# A nanobody against a strand, a helix and a loop

How does a protein grip a surface where many of the polar handles belong to the backbone? That is the problem at this site on a DUF2922 domain-containing protein from Eubacteriales. A binder must satisfy those peptide groups while covering the hydrophobic side chains between them. All structures and outcomes here are computational predictions, and no change in binding has been measured.

The target: MAEITKKNLVLTFGTGAGKEVKITIAKPKEGLTSGEISSAMTTIIAANALGEDSLVATKVSAKYVVQQTEAITLA

The starting nanobody: QVQLQESGGGLVQAGGSLRLSCAAAGRTSDIDVAGWFRQAPGKEREFVGTMRLSKGEIYYADSVKGRFIISRDNAKNTVYLQMNSLKPEDTAVYYCAAFEVPLDGTNYLMYWGQGTQVTVSS

Both chains are numbered sequentially, without an antibody numbering scheme. The nanobody's CDR3 pairs with the target strand at Lys22 and Thr24, its framework rests on the helix from Ser39 to Ala47, and its CDR2 meets the loop beginning at Asn48. Each variant makes substitutions in the template, the best nanobody so far, which stays in place until something scores above it.

## Variant 1

With Arg52→Asn and Tyr108→Asp, the variant scores below the template. In CDR2, Arg52 hydrogen-bonds to the backbone of target Ala49 and Gly51. In CDR3, Tyr108 pairs with the strand, bonds to the target's Gly51 backbone and covers its Val21, Ile23 and Leu50. The shorter replacements probably lack that reach, though the variant cannot be placed reliably.

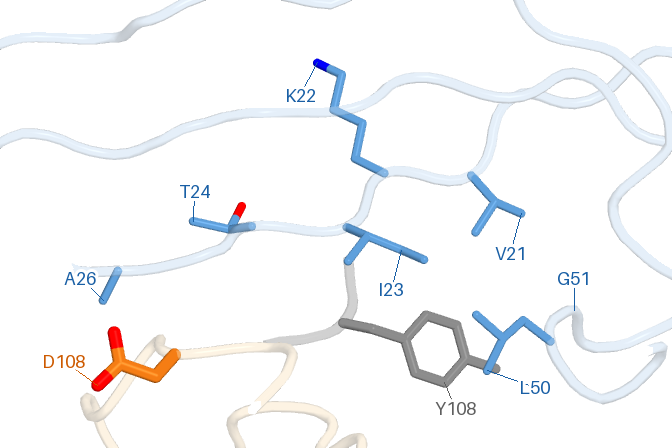
Tyr108→Asp is overlaid on the template's pose near target Val21, Ile23 and Leu50, with the old side chain gray, the new orange and the target blue. Each close-up shows one of several predicted models, with close polar atoms joined by dashes; a bond that most other predictions lack is treated as absent in the text.

## Variant 2

Leu53→Phe and Asn107→Thr leave the modelled interface essentially unchanged. Neither side chain at CDR2 position 53 engages the target steadily. In CDR3, Asn107 lies against target Lys22, whereas threonine only grazes Lys22 and Thr24. Tyr108 also slips off target Ile23, at no evident net cost.

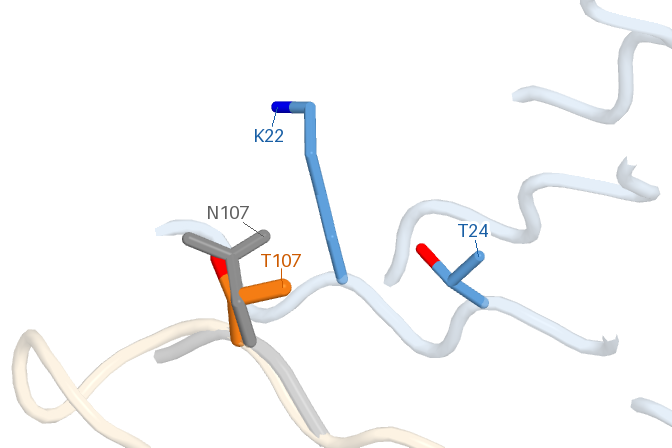
Asn107→Thr appears beside target Lys22 and Thr24.

## Variant 3

The pair Arg52→Phe and Asp104→Glu is predicted to diminish binding, and no dependable pose emerges. Asp104, in CDR3, has no lasting contact to lose. Suspicion therefore falls on phenylalanine, which cannot donate arginine's hydrogen bonds to the target loop.

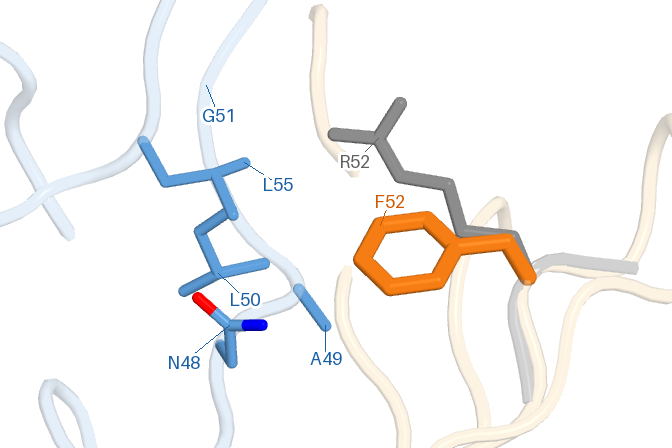
Arg52→Phe is overlaid on the template's pose near target Ala49, Leu50 and Gly51.

## Variant 4

Under Phe99→Leu and Tyr108→Trp, the modelled interface deteriorates and the pose becomes uncertain. The original CDR3 rings both cover target Ile23 and Leu50. The replacements are hydrophobic too, so shape, or the tyrosine hydroxyl, may matter here.

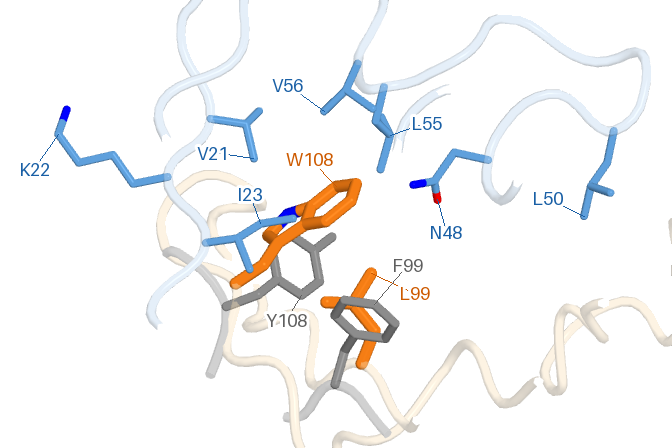
Tyr108→Trp and Phe99→Leu are shown with target Val21, Ile23 and Leu50.

## Variant 5

Combining Ser54→Arg with Leu109→Ala gives a variant that scores far above the template and replaces it. In CDR2, Ser54 has no steady partner, but arginine forms a salt bridge with target Glu52, and neighbouring Lys55 gains a hydrogen bond to that glutamate's backbone. In CDR3, alanine gives up most of leucine's packing on target Thr24. A better anchored loop is a plausible explanation, although either substitution could contribute.

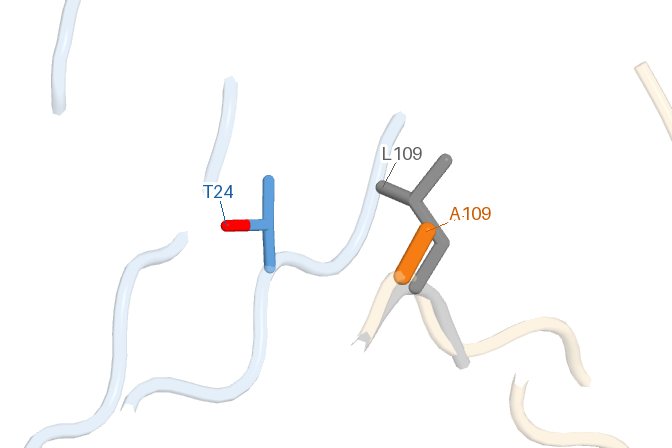
Leu109→Ala appears beside target Thr24.

## Variant 6

Val33→Thr with Gly105→Glu is predicted to diminish binding sharply, leaving no trustworthy pose. Val33, in CDR1, rests on target Ala49 and Leu50, while Gly105, in CDR3, brushes target Glu52. We may be paying for a hydroxyl on a hydrophobic patch, for acid beside acid, or for both.

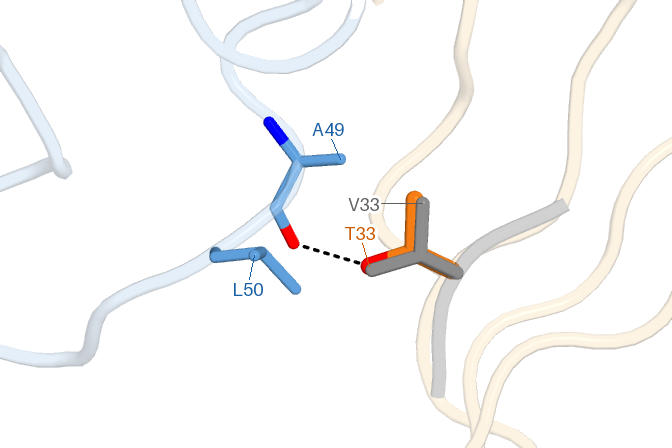
Val33→Thr is shown with target Ala49 and Leu50.

## Variant 7

After Asn107→Tyr and Met110→Thr, the modelled interface deteriorates badly and the placement is unresolved. In this template, Asn107 hydrogen-bonds to target Thr24. Met110, in CDR3, pairs with the Thr24 backbone and reaches across target Ile23, Ile25 and Ile44. Short, polar threonine seems poorly suited to covering those isoleucines.

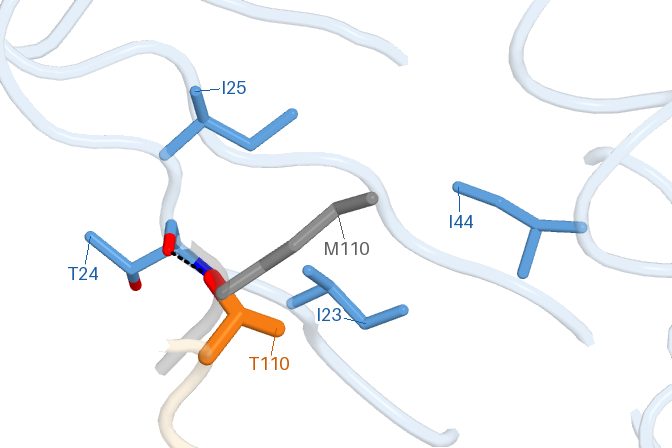
Met110→Thr is shown with target Ile23, Thr24, Ile25 and Ile44.

## Variant 8

The variant carrying Lys55→Asn and Met110→Leu scores far below the template. Asparagine loses lysine's bond to the backbone of target Glu52. Leucine preserves the strand pairing and the packing on target Ile23 and Ile25, but falls short of Ile44. The nanobody's Thr50 and Arg52 also stop packing on target Ala49. Side-chain length may count at both substituted positions.

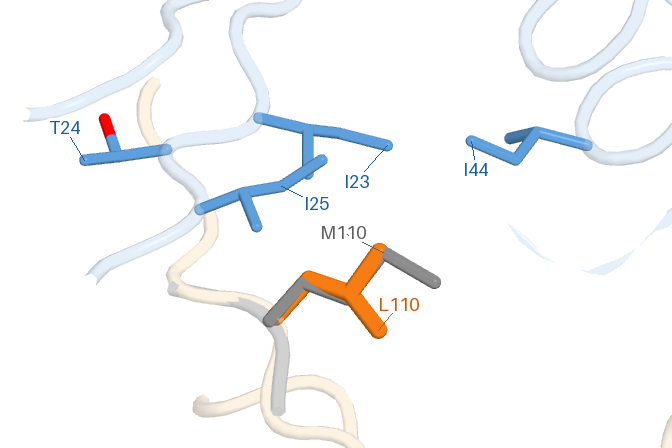
Met110→Leu is shown with target Ile23, Ile25 and Ile44.

## Variant 9

With Tyr59→Arg and Gly105→Ala, the modelled interface deteriorates. Tyr59, in CDR2, both touches and hydrogen-bonds to target Asn48, and arginine keeps only the touch. Alanine settles against target Glu52, while Asn107 loses its bond to target Thr24. The new packing apparently does not repay the lost hydrogen bonds.

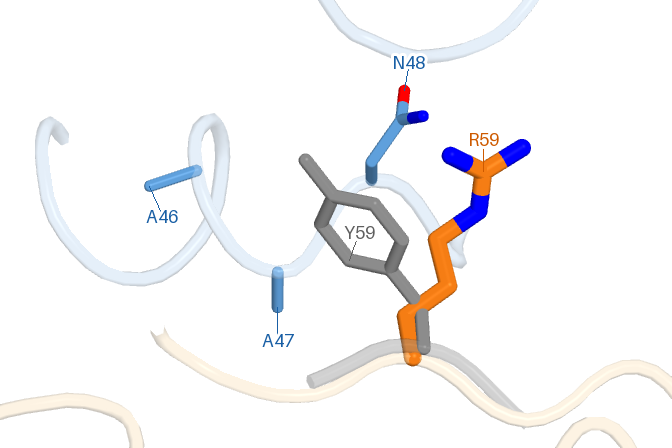
Tyr59→Arg appears beside target Ala46, Ala47 and Asn48.

## Variant 10

Together, Thr50→Ser and Tyr108→His are predicted to diminish binding greatly, and the model finds no convincing arrangement. Thr50, in CDR2, bonds to the backbone of target Ala47 and lies against Ala49. Serine keeps the hydroxyl but drops the methyl, and histidine offers target Val21 and Leu50 a smaller, more polar ring. Both plausibly weaken the packing.

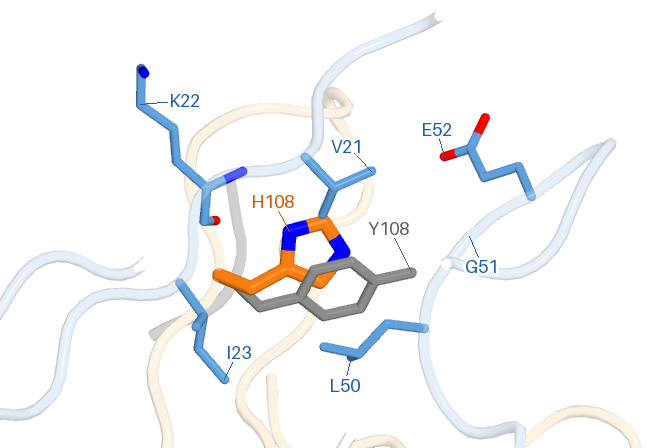
Tyr108→His is shown with target Val21, Ile23, Leu50 and Gly51.

## Variant 11

Arg54→Thr plus Thr106→Asn scores below the template. Threonine gives up the salt bridge to target Glu52. CDR3 position 106 keeps its bond to target Lys22, which runs between backbones and needs no particular side chain. The loss of arginine is thus the likelier cause.

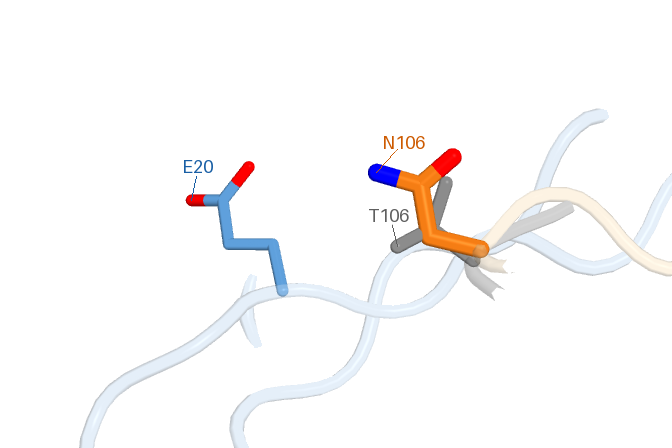
Thr106→Asn appears beside target Glu20.

## Variant 12

When we take Arg52→Leu with Tyr59→Val, the modelled interface deteriorates severely, with no reliable pose to inspect. The original side chains hydrogen-bond to target Asn48 and the backbone of Ala49 and Gly51. Pure hydrocarbons cannot, which probably leaves the loop without polar partners.

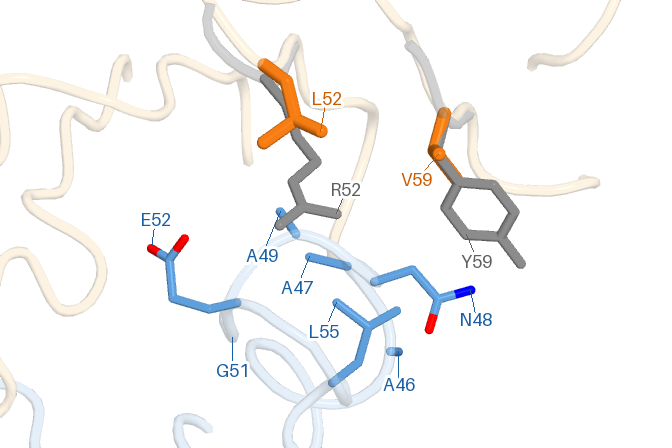
Arg52→Leu and Tyr59→Val are overlaid on the template's pose near target Asn48, Ala49 and Gly51.

## Variant 13

At the same positions, Arg52→Phe and Tyr59→Trp score far below the template, and the placement is again doubtful. Large rings restore bulk, and tryptophan can even donate a hydrogen bond. This suggests that the target loop needs well-positioned polar groups more than extra surface.

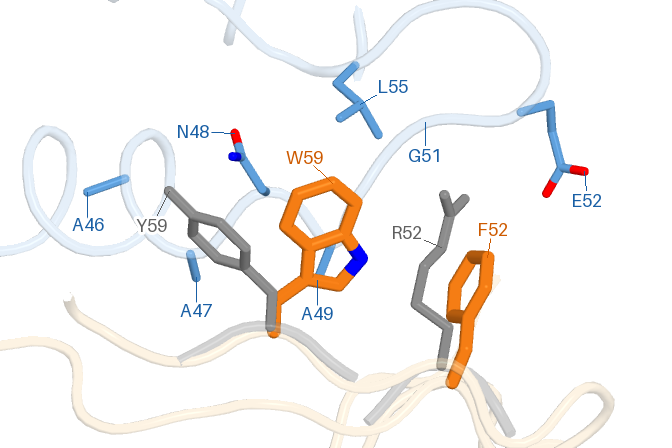
Arg52→Phe and Tyr59→Trp are overlaid on the template's pose near target Asn48, Ala49 and Gly51.

## Variant 14

Gly105→Thr and Asn107→Phe are predicted to diminish binding. Threonine loses glycine's light touch on target Glu52, and phenylalanine trades the hydrogen bond to target Thr24 for packing on Lys22. Arg54's salt bridge also disappears, so the cost may extend from CDR3 into CDR2.

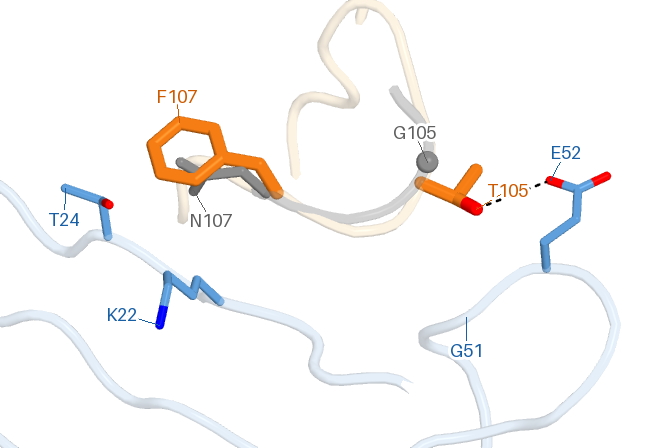
Asn107→Phe and Gly105→Thr are shown with target Lys22, Thr24 and Glu52.

## Variant 15

With Lys55→Arg and Gly105→Leu, the variant scores far below the template and has no settled pose. Both original residues meet target Glu52. Arginine preserves the charge, though with a broader tip, while leucine adds bulk and restricts a backbone that may need glycine's flexibility.

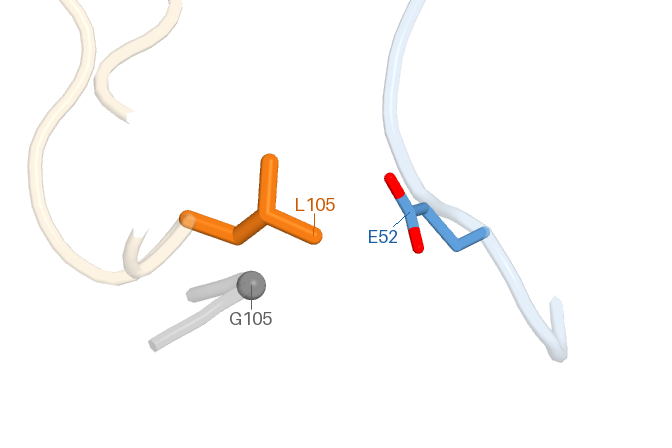
Gly105→Leu appears beside target Glu52.

## Variant 16

Given Tyr59→Leu and Gly105→Asp, the modelled interface deteriorates steeply. Leucine only skims target Ala46, Ala47 and Asn48, losing tyrosine's hydrogen bond, and aspartate finds no steady partner. Phe47, Thr50 and Asn107 lose their respective contacts with target Ala46, Ala49 and Thr24, suggesting a general loosening.

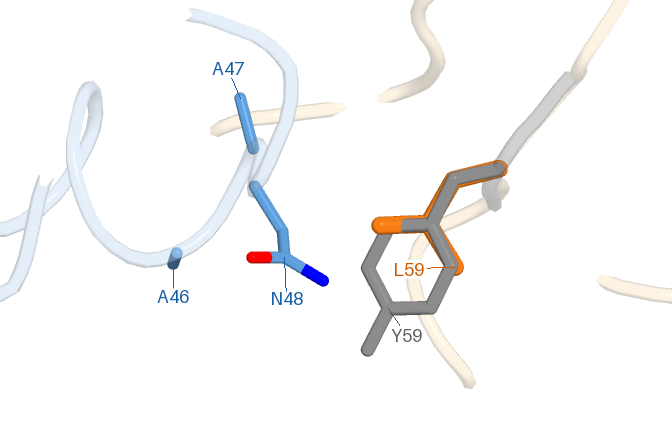
Tyr59→Leu appears beside target Ala46, Ala47 and Asn48.

## Variant 17

Ser29→Asp and Pro102→Leu are predicted to boost binding, and this variant becomes the template. CDR1 position 29 has no steady contact before or after, and in CDR3 leucine loses proline's slight touch on target Glu52. Elsewhere, Asn107 gains a bond to the backbone of target Lys22 as Thr106 loses its own.

The nanobody's Asp32 no longer sits close to the like-charged target Glu52, but Arg54's salt bridge goes too. Relief of repulsion could help, yet it also occurs in variants 8, 9 and 11, which score below their template. The contacts do not really explain this gain.

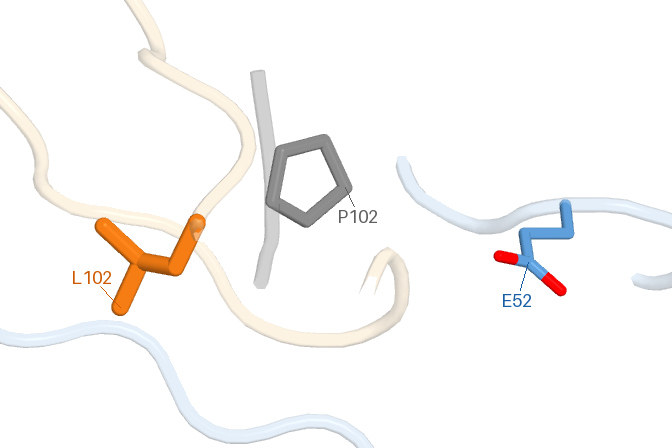
Pro102→Leu appears beside target Glu52.

## Variant 18

On the new template, Thr50→Ser and Tyr108→Asp score far below it, without a credible pose. Thr50 here packs against target Ala47 and Ala49, and Tyr108 covers target Val21, Ile23 and Leu50. Serine offers less surface, and aspartate would put a charge against hydrocarbon, probably at a steep cost in lost hydration.

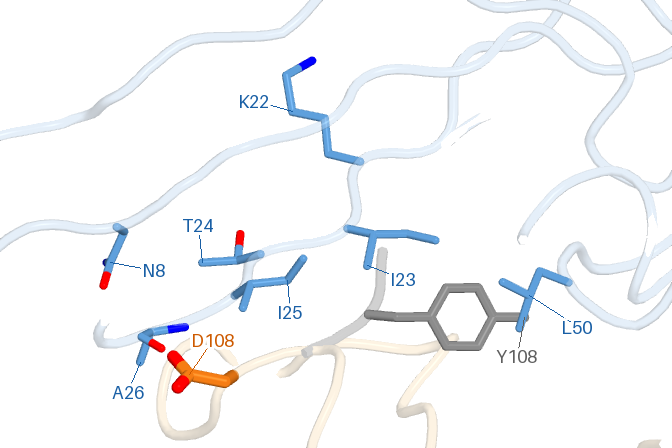
Tyr108→Asp is overlaid on the template's pose near target Lys22, Ile23, Thr24 and Leu50.

## Variant 19

The combination of Arg52→Tyr and Asn107→Arg is predicted to diminish binding heavily, and its geometry remains uncertain. Arg52 now bonds to the backbone of target Ala49, Gly51 and Glu52, a network that a tyrosine hydroxyl is unlikely to reproduce. At 107, arginine would replace a hydrogen-bonded asparagine with a positive charge beside target Lys22.

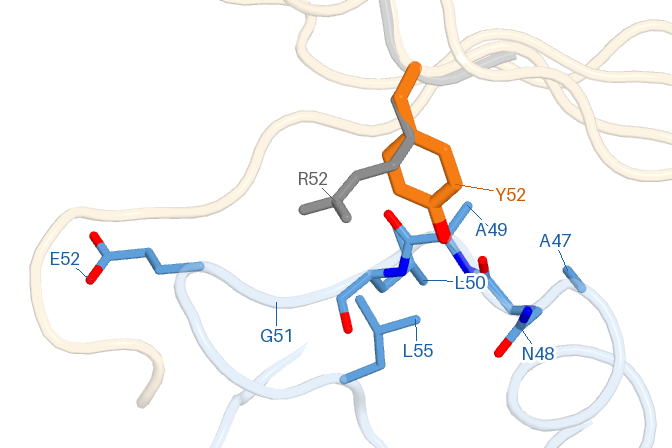
Arg52→Tyr is overlaid on the template's pose near target Ala49, Gly51 and Glu52.

## What the target asks of a binder

The best design overall is variant 17, carrying Ser29→Asp, Ser54→Arg, Pro102→Leu and Leu109→Ala. It scores far above the starting nanobody, although confidence in its modelled interface is only moderate.

Its sequence: QVQLQESGGGLVQAGGSLRLSCAAAGRTDDIDVAGWFRQAPGKEREFVGTMRLRKGEIYYADSVKGRFIISRDNAKNTVYLQMNSLKPEDTAVYYCAAFEVLLDGTNYAMYWGQGTQVTVSS

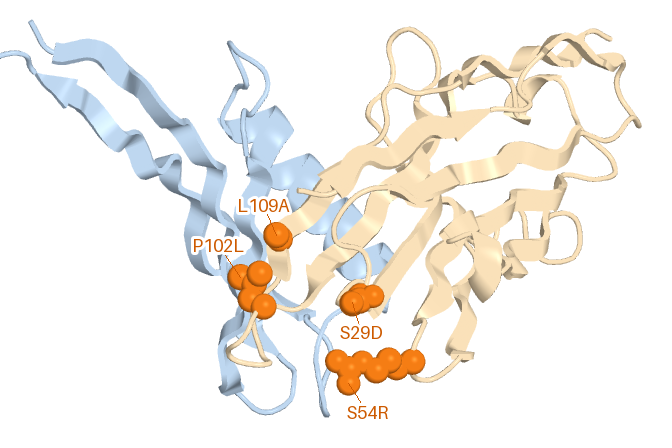
The final complex shows the target in pale blue, the nanobody in pale orange and the substituted side chains as orange spheres.

Because substitutions come in pairs, each positional preference is an inference. Along the target strand, the predictions favor backbone pairing with Lys22 and Thr24, backed by hydrophobic cover. Nanobody Tyr108 and long, flexible Met110 provide both, with Phe99 and Val33 helping to bury target Leu50. On the helix, framework Phe37, Glu44, Arg45 and Phe47 make contacts that no variant tests directly.

At the target loop, the predictions favor hydrogen-bond donors with reach: Arg52 and Lys55 for the backbone, supported by Thr50 and Tyr59. Arginine at 54 accompanies the largest gain, though its salt bridge is absent from the best design, and position 109 tolerates a small side chain.

The changes to avoid, by these predictions, are replacing the nanobody's Arg52 or Tyr108, giving Gly105 a side chain, and putting shorter or more polar residues against the target's hydrophobic patch.